# Substitutions in a nanobody against Cys-tRNA(Pro)/Cys-tRNA(Cys) deacylase

The nanobody covered a patch of strands, loops and helix edges on Cys-tRNA(Pro)/Cys-tRNA(Cys) deacylase from Pseudomonadota, where nonpolar side chains lay among charged groups and exposed backbone. All structures and binding effects described here were computed, not measured.

Target sequence: MTPATKALERAGKAYRTIEVDDYQGAARQARLAEQLGVTMDAVFKTLVARLDDVDLAIAVVPIGRDLNLKALAALAGRKKAAMAQADEAQAATGYVLGGISPLGHRRRLPVFADESLRDHAQVFVSAGRRGLELALTPDDLVACSQARLGSLAR

Starting nanobody: QVQLVESGGGLVQAGGSLRLSCAASGFISDDVDWYWYRQAPGKEREWVAAIINLRDTIRYADSVKGRFTISRDNAKNTVYLQMNSLKPEDTAVYYCNVLEWRNGKYIGAYWGQGTQVTVSA

Here is the predicted structure of the unmutated complex.
């Protein structure tokens, strides 16, 4: 049980959890997809960015691709974006790095997700703890996170 | 070990129909998600259709909505893909994929060998 799973349960959304090895070596993203038995493009990472040096935002992109910070700023209606510092990301979300979920943040944070999320019947994201993944439909993820979709991955 | 075997592929003219089957051999739980994927030459594998056992959710990729229908027969541990109004763009190797849970715990994922579908103009 994590803040993310509690958020899904409050919203009445179905989900599953999957325990995986908390591997921290090289190629850990490819190993994660291998452990899940799915293609890498169905597995998404959750990143924290700072908009215009002021506000924090959540960005959700495929694990095998990078966040396009200019695209994120544009989608958010802001001038610039940069990756947030580790300590502020953890403080704002209430999660540790490597286990940040797009759901159940300590503070209310706007969520932006790569539009490829909808190219899958089911997507995989962190449940809010290293070694614990969520599987759920993209529609339920969007509904629960209030994510805005756009082309955010490069 | 569970093995997935696809069948029903072949050569068909544009506008025609094919029905694919994927049968799971060995023991498999009742708590599985069934997927169809496809891969055209030189392209990445892409999702086509799914039955997600959680809330019995059926989903389709936009490119096949209204033309393809996924169904299952739990007694036979088999999933089907009815493909109507086929287009040359549907030409690909079609793969069956299963994710299995048992007593709420993830057991693993299985992939079939694939079956070729070729749609001629």
């Amino acid at each position: 049980m994590t803040p993310a799973t509690k958020a899904l349960e409050r919203a009445g959304k179905a989900y599953r959890t999957i325990e995986v090895d908390d591997y921290q070596g090289a190629a850990r993203q490819a190993r994660l997809a291998e452990q899940l038995g799915v293609t890498m493009d169905a597995v998404f990472k959750t990143l924290v960015a700072r908009l215009d040096d002021v506000d924090l935002a959540i960005a959700v992109v495929p694990i095998g691709r990078d966040l396009n910070l200019k695209a994120l700023a544009a989608l958010a209606g802001r001038k610039k974006a940069a990756m947030a510092q580790a300590d502020e990301a953890q403080a704002a979300t209430g999660y540790v790095l490597g286990g940040i979920s797009p759901l159940g943040h300590r503070r209310r944070l706007p969520v932006f997700a790569d539009e490829s999320l909808r190219d899958h019947a089911q997507v995989f994201v962190s449940a809010g703890r290293r070694g614990l993944e969520l599987a759920l439909t993209p529609d339920d993820l969007v509904a629960c996170s209030q994510a805005r979709l756009g082309s955010l991955a490069r | 070990q569970v093995q997935l075997v696809e069948s029903g592929g072949g050569l068909v003219q544009a506008g025609g129909s094919l029905r694919l089957s994927c049968a799971a051999s060995g023991f498999i739980s009742d708590d599985v998600d069934w997927y169809w994927y496809r891969q055209a030459p030189g392209k990445e594998r892409e999702w086509v259709a799914a039955i997600i056992n959680l809330r019995d959710t059926i989903r389709y990729a936009d490119s096949v909505k209204g033309r393809f229908t996924i169904s299952r027969d739990n007694a036979k541990n088999t999933v089907y893909l009815q493909m109507n109004s086929l287009k040359p763009e549907d030409t690909a190797v079609y793969y069956c994929n299963v994710l299995e849970w048992r007593n709420g715990k993830y057991i693993g994922a299985y992939w079939g060998q694939g079956t070729q579908v070729t749609v001629s103009a």

Numbering ran sequentially along each chain and followed no antibody scheme. In the nanobody's first binding loop, CDR1, Asp31 and Asp33 formed salt bridges with target Arg16, while Asp33 and Tyr35 hydrogen-bonded to target Gln122. CDR2 lay over target Ala14 and Ala121, and its Arg55 paired with target Asp140. CDR3 covered a largely nonpolar area made of target Ile18, Leu36, Gly37, Val38 and Phe124.

## 1. A50I

Ala50 in CDR2 only grazed target Ala121. In the prediction, A50I seemed to hurt binding badly, and the starting design was kept.

Ile50 settled against target Ala121, but binder Arg59 lost its hydrogen bonds to the target backbone and binder Ile52 left target Gln122. The larger, branched side chain may have displaced its neighbours.

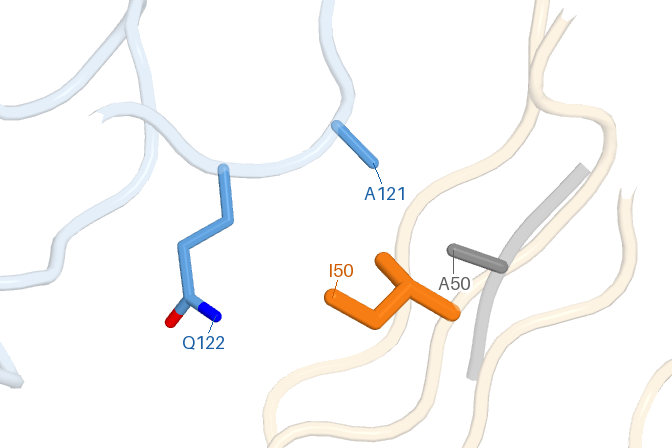
A50I beside target Ala121 and Gln122, with the old side chain in gray, the new one in orange and target residues in blue. Dashes in these pictures mark polar contacts in a single prediction; the text follows the consensus of the predictions, so the two can differ.

## 2. Y106L

Tyr106 in CDR3 rested on target Ile18 and Leu36 and hydrogen-bonded to the Leu36 backbone. If tested, Y106L was expected to come out behind the starting design, so it was dropped.

Leu106 kept the nonpolar contacts without the hydrogen bond. Other CDR3 residues gained contacts, but binder Arg59 lost its bonds to the target backbone. Leucine may have been too short or too branched to suit this site.

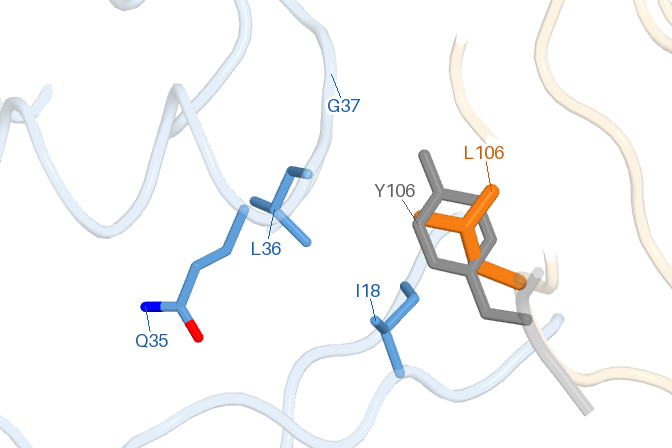
Y106L with target Ile18, Gln35, Leu36 and Gly37.

## 3. Y106R

This variant replaced the same binder tyrosine, on target Ile18 and Leu36, with arginine. As a result of Y106R, predicted affinity increased, and the variant became the best design so far.

Arg106 preserved that packing and hydrogen-bonded to the backbone of target Gln35 and Leu36, while its own backbone paired with that of target Thr17. Binder Asn97 and Leu99 also engaged target Gly37, although some contacts elsewhere were lost. A long, flexible side chain plausibly let the loop meet the target strand while still covering the nonpolar patch.

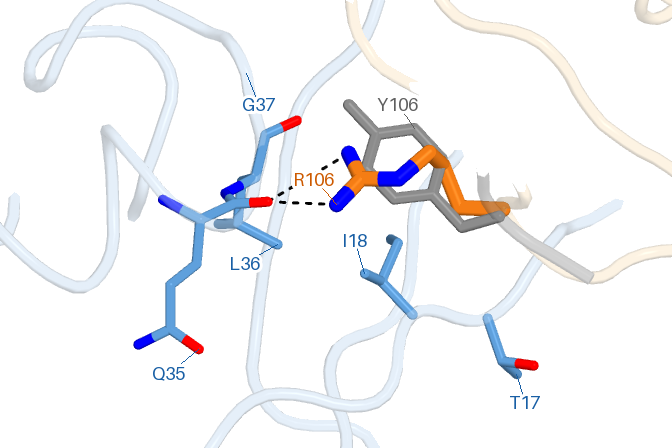
Y106R with target Thr17, Ile18, Gln35 and Leu36.

## 4. Y35R and N53R

Binder Tyr35 hydrogen-bonded to target Gln122, and Asn53 in CDR2 lay just within reach of target Arg16. According to the model, Y35R with N53R likely diminished binding severely, and neither was kept.

The variant could not be placed reliably on the target. Added positive charge near target Arg16 was one possible cause and loss of the tyrosine another, but the substitutions' effects could not be separated.

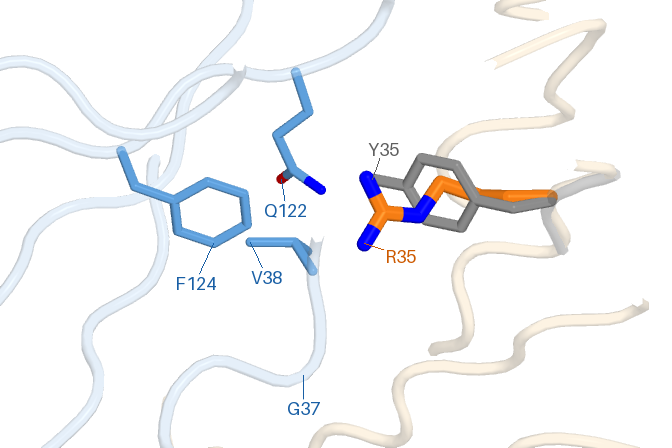
Y35R, laid onto the earlier design's pose, with target Gly37, Val38, Gln122 and Phe124.

## 5. N53R and R106N

Binder Asn53 skimmed target Arg16, while binder Arg106 spanned target Thr17, Ile18, Gln35 and Leu36. The computed verdict on N53R with R106N was that the pair seemed to hurt binding greatly. The Y106R design remained the best so far.

Arg53 made hardly any contact. Asn106 held on to target Thr17 and Ile18 but no longer reached Gln35 or Leu36. The shorter side chain, the extra charge near target Arg16, or both could have been responsible.

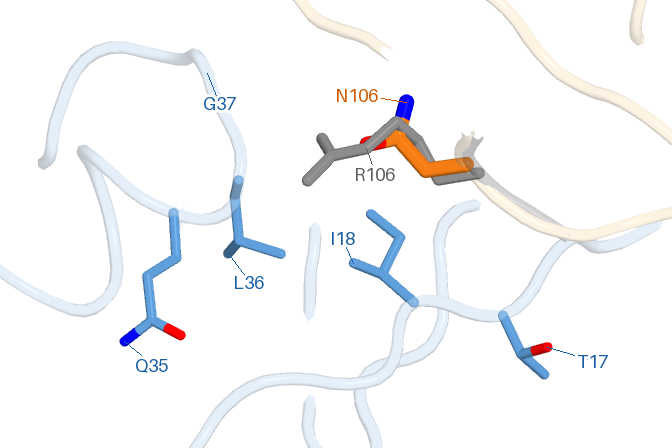
R106N with target Thr17, Ile18, Gln35 and Leu36.

## 6. L54Y

Leu54 in CDR2 sat against target Ala14 and Arg16. The prediction was that L54Y would trail the best design so far in a test, and the variant was set aside.

Tyr54 added packing against target Tyr15 and Gln122, with hydrogen bonds to Gln122 and the Ala135 backbone. However, binder Asp33 lost its salt bridge to target Arg16, and binder Leu99 left target Gly37. These losses may have outweighed the gains in this background, though the contacts did not clearly explain the result.

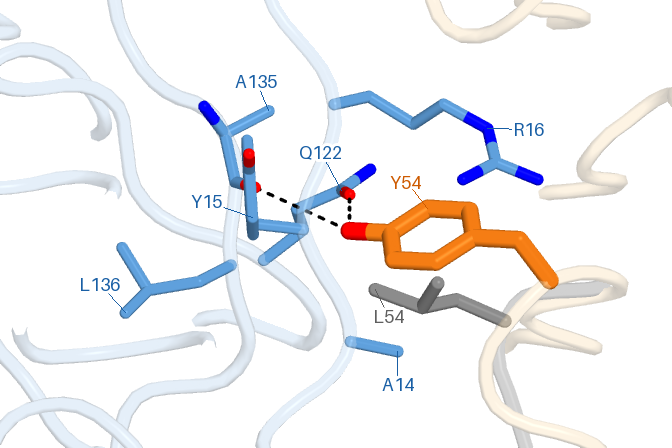
L54Y with target Ala14, Tyr15, Arg16, Gln122 and Ala135.

## 7. I52W and R55L

Binder Ile52 touched target Ala121 and Gln122, and binder Arg55 formed a salt bridge with target Asp140, close to target Lys13. With I52W and R55L, modelled affinity decreased sharply, and both were discarded.

No dependable binding arrangement emerged. Tryptophan may have been too bulky for the site, and leucine could not form the salt bridge, but either change might have dominated.

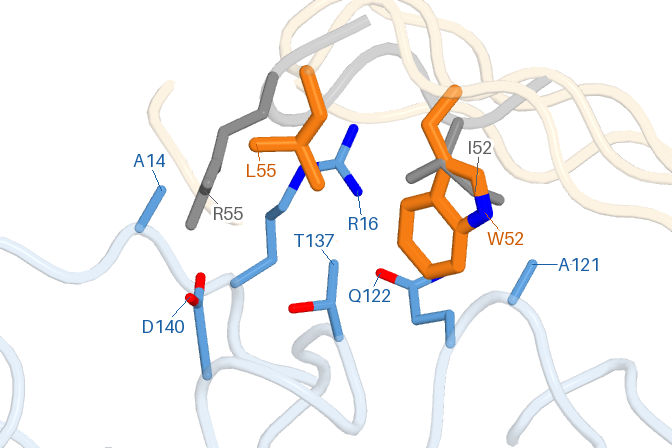
I52W and R55L, laid onto the earlier design's pose, with target Ala14, Ala121, Gln122 and Asp140.

## 8. Y35W, I52V and R106K

Binder Tyr35 and Ile52 both met target Gln122, Ile52 also touched target Ala121, and binder Arg106 stretched from target Thr17 to Leu36. The model indicated that Y35W, I52V and R106K together likely weakened binding, so none was carried forward.

Trp35 leaned on target Gln122 without a hydrogen bond, and Val52 kept the isoleucine's partners. Lys106 still bonded to the backbone of target Gln35 and Leu36 but lost the Thr17 pairing and the Leu36 packing. These conservative substitutions apparently preserved general chemistry better than exact fit.

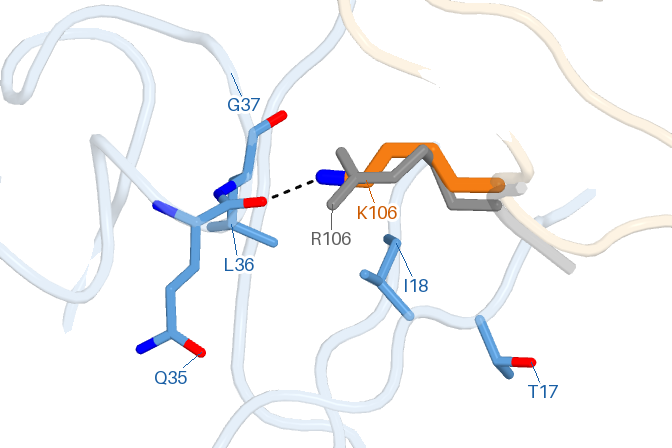
R106K with target Thr17, Ile18, Gln35 and Leu36.

## 9. L54Y, L99I and R106M

Binder Leu54 touched target Ala14 and Arg16, binder Leu99 covered target Gly37, Val38 and Phe124, and binder Arg106 lay across target Ile18 and Leu36. Taken together, L54Y, L99I and R106M seemed to help predicted binding. This variant became the best design so far.

Tyr54 lay along target Ala14, Tyr15, Arg16 and Leu136, hydrogen-bonding to Gln122 and the backbone of Ala135 and Leu136. Met106 retained the pairing with target Thr17 and the packing against Ile18 and Leu36, suggesting that a positive charge was dispensable there. Ile99 made only glancing contact, and binder Asp33 lost its links to target Arg16 and Gln122.

Because L54Y alone had been unfavourable, its value may have depended on the accompanying substitutions, or the gain may have come from them.

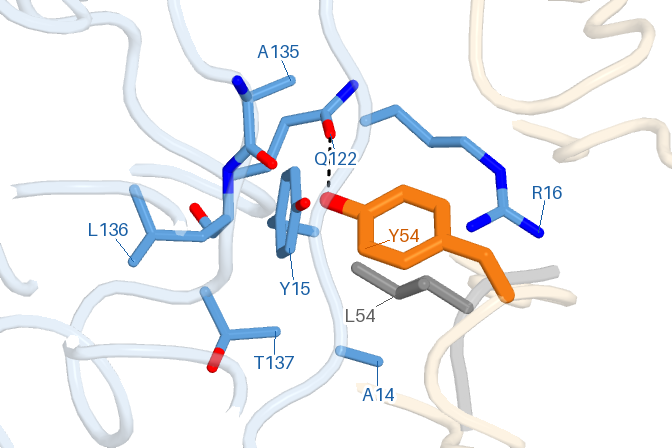
L54Y with target Ala14, Tyr15, Arg16, Gln122, Ala135 and Leu136.

## 10. I99L and A109V

In CDR3, Ile99 brushed target Leu36 and Gln122, and Ala109 rested on target Leu36. If tested, I99L with A109V was expected to come out ahead of the best design so far, and the variant took its place.

The restored Leu99 and the new Val109 both lay against target Gly37. Binder Asp33 regained its hydrogen bond to target Gln122, and binder Tyr37 again met target Thr39. Glycine leaves its backbone accessible, and this pair probably covered it more snugly, although neither substitution was examined alone.

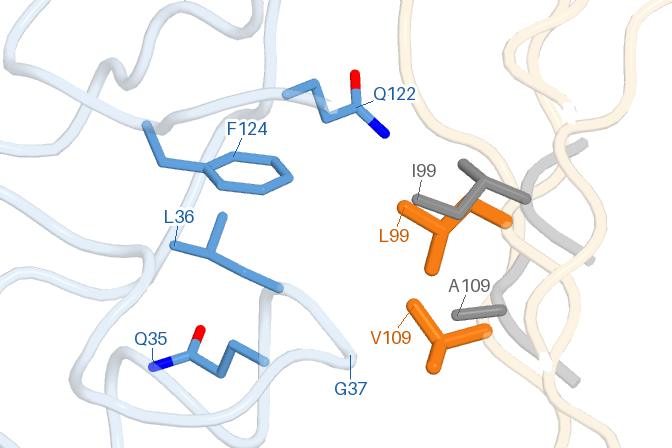
I99L and A109V with target Leu36, Gly37, Gln122 and Phe124.

## 11. D33K and L99I

Binder Asp33 hydrogen-bonded to target Gln122, and binder Leu99 touched target Gly37. As a result of D33K and L99I, computed affinity fell steeply, and the pair was rejected.

The model found no convincing placement. Since Ile99 had been tolerated in variant 9, suspicion fell mainly on the charge reversal near target Arg16, though that change was not isolated.

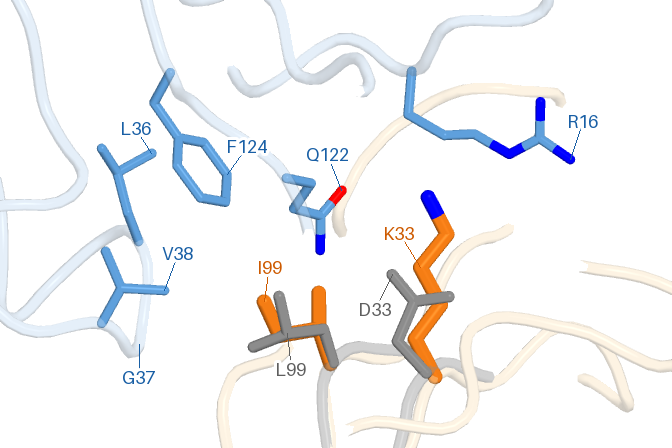
L99I and D33K, laid onto the earlier design's pose, with target Arg16, Gly37, Gln122 and Phe124.

## 12. Y54I and R59T

Binder Tyr54 packed broadly and hydrogen-bonded to target Gln122, Ala135 and Leu136, while binder Arg59 touched target Ala121. By the model's account, Y54I with R59T likely diminished binding. Variant 10 remained the best design so far.

Ile54 touched target Ala14, Arg16 and Thr137 but made no hydrogen bonds, and Thr59 stayed on target Ala121. Binder Asp33 recovered its salt bridge with target Arg16, which apparently did not make up for the lost contacts.

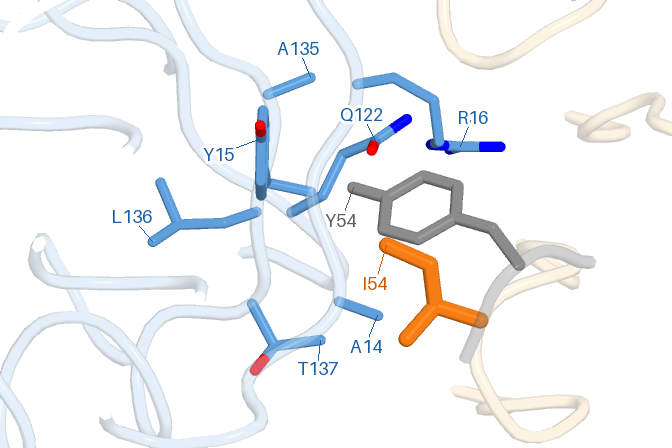
Y54I with target Ala14, Arg16, Gln122, Ala135, Leu136 and Thr137.

## 13. Y54F and R59K

Y54F removed the hydroxyl from binder Tyr54, beside target Gln122, Ala135 and Leu136, and R59K replaced the binder arginine on target Ala121. In the model, the pair seemed to hurt binding, and it was not retained.

Phe54 touched only target Ala14 and Arg16. Lys59 gained contacts with target Asp119 and His120 and a hydrogen bond to the Arg118 backbone. Together with variant 12, this suggested that the tyrosine hydroxyl mattered in this background, although position 59 changed both times.

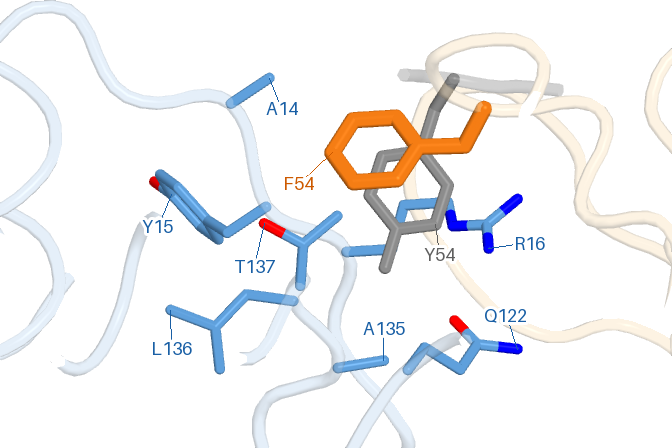
Y54F with target Ala14, Arg16, Gln122, Ala135 and Leu136.

## 14. D33A, R55K and N97L

Binder Asp33 bonded to target Gln122, binder Arg55 met target Thr137 and Asp140, and binder Asn97 scarcely reached target Gly37. In a test, D33A, R55K and N97L together were predicted to finish far behind the best design so far, and all were dropped.

The modelled complex was too uncertain for its contacts to be read. As in variant 11, the acid at binder position 33 was gone, but a weaker salt bridge from Lys55 or a poor fit of Leu97 could also have contributed.

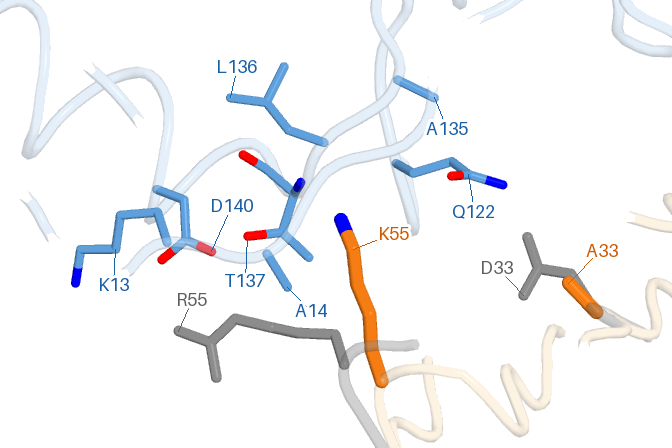
R55K and D33A, laid onto the earlier design's pose, with target Lys13, Gln122, Thr137 and Asp140.

## 15. D31F, G104K and V109I

Binder Asp31 formed a salt bridge with target Arg16, binder Gly104 bonded through its backbone to target Thr17, and binder Val109 covered target Gly37. With D31F, G104K and V109I, predicted affinity decreased greatly, and the variant was discarded.

Phe31 found no lasting partner, whereas Lys104 kept the backbone bonds and Ile109 extended its packing to target Gln35 and Leu36. Binder Tyr54 lost its hydrogen bond to target Gln122. Removing the Asp31 salt bridge was a plausible but unproven cause, even though binder Asp33 took up the pairing with target Arg16.

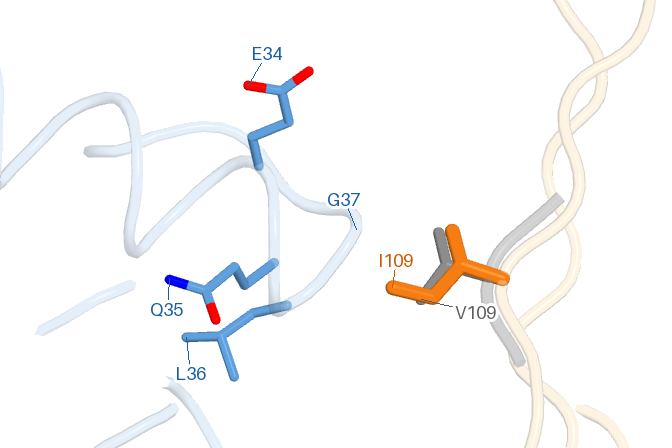
V109I with target Glu34, Gln35, Leu36 and Gly37.

## The final design

Variant 10 was the best overall and was predicted to bind far better than the starting nanobody, with a confidently modelled interface. It differed from the start by L54Y, Y106M and A109V.

Final nanobody: QVQLVESGGGLVQAGGSLRLSCAASGFISDDVDWYWYRQAPGKEREWVAAIINYRDTIRYADSVKGRFTISRDNAKNTVYLQMNSLKPEDTAVYYCNVLEWRNGKMIGVYWGQGTQVTVSA

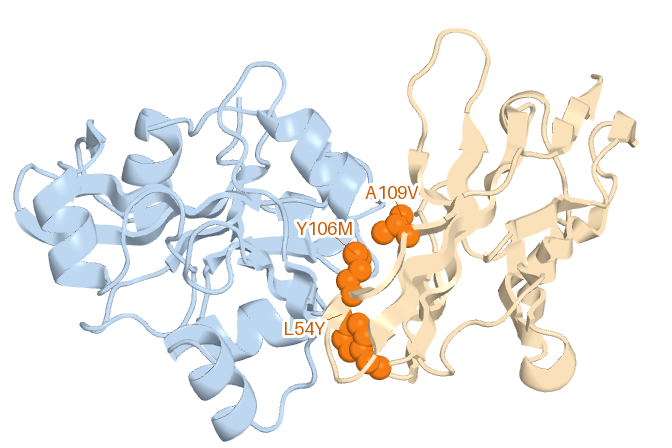
The whole final complex, with the target in pale blue, the binder in pale orange and the side chains that differ from the start as orange spheres.

## What the predictions favoured

In CDR3, the predictions favoured a long, flexible side chain at position 106, methionine or arginine, that covered target Ile18 and Leu36 while its backbone paired with target Thr17. Binder Trp101 and Gly104 met the same strand, and binder Leu99 and Val109 together gave nonpolar cover to target Gly37.

In CDR2, they favoured Tyr54, hydrogen-bonded to target Gln122 and the backbone of Ala135 and Leu136, but only in designs that also carried Met106. Binder Ile52 on target Ala121 and binder Arg55 opposite target Asp140 stayed throughout. In CDR1, the favoured designs kept acidic Asp31 and Asp33 near target Arg16, and Tyr35 as a partner for target Gln122.

The predictions argued directly against isoleucine at binder position 50 and leucine at 106. Combined variants also cautioned against removing the CDR1 acids, adding positive charge near target Arg16 and Gln122, placing a bulky ring at binder position 52 or shortening the side chain at 106. Extra contacts at a substituted position did not ensure a predicted gain, and often came with losses elsewhere in the interface.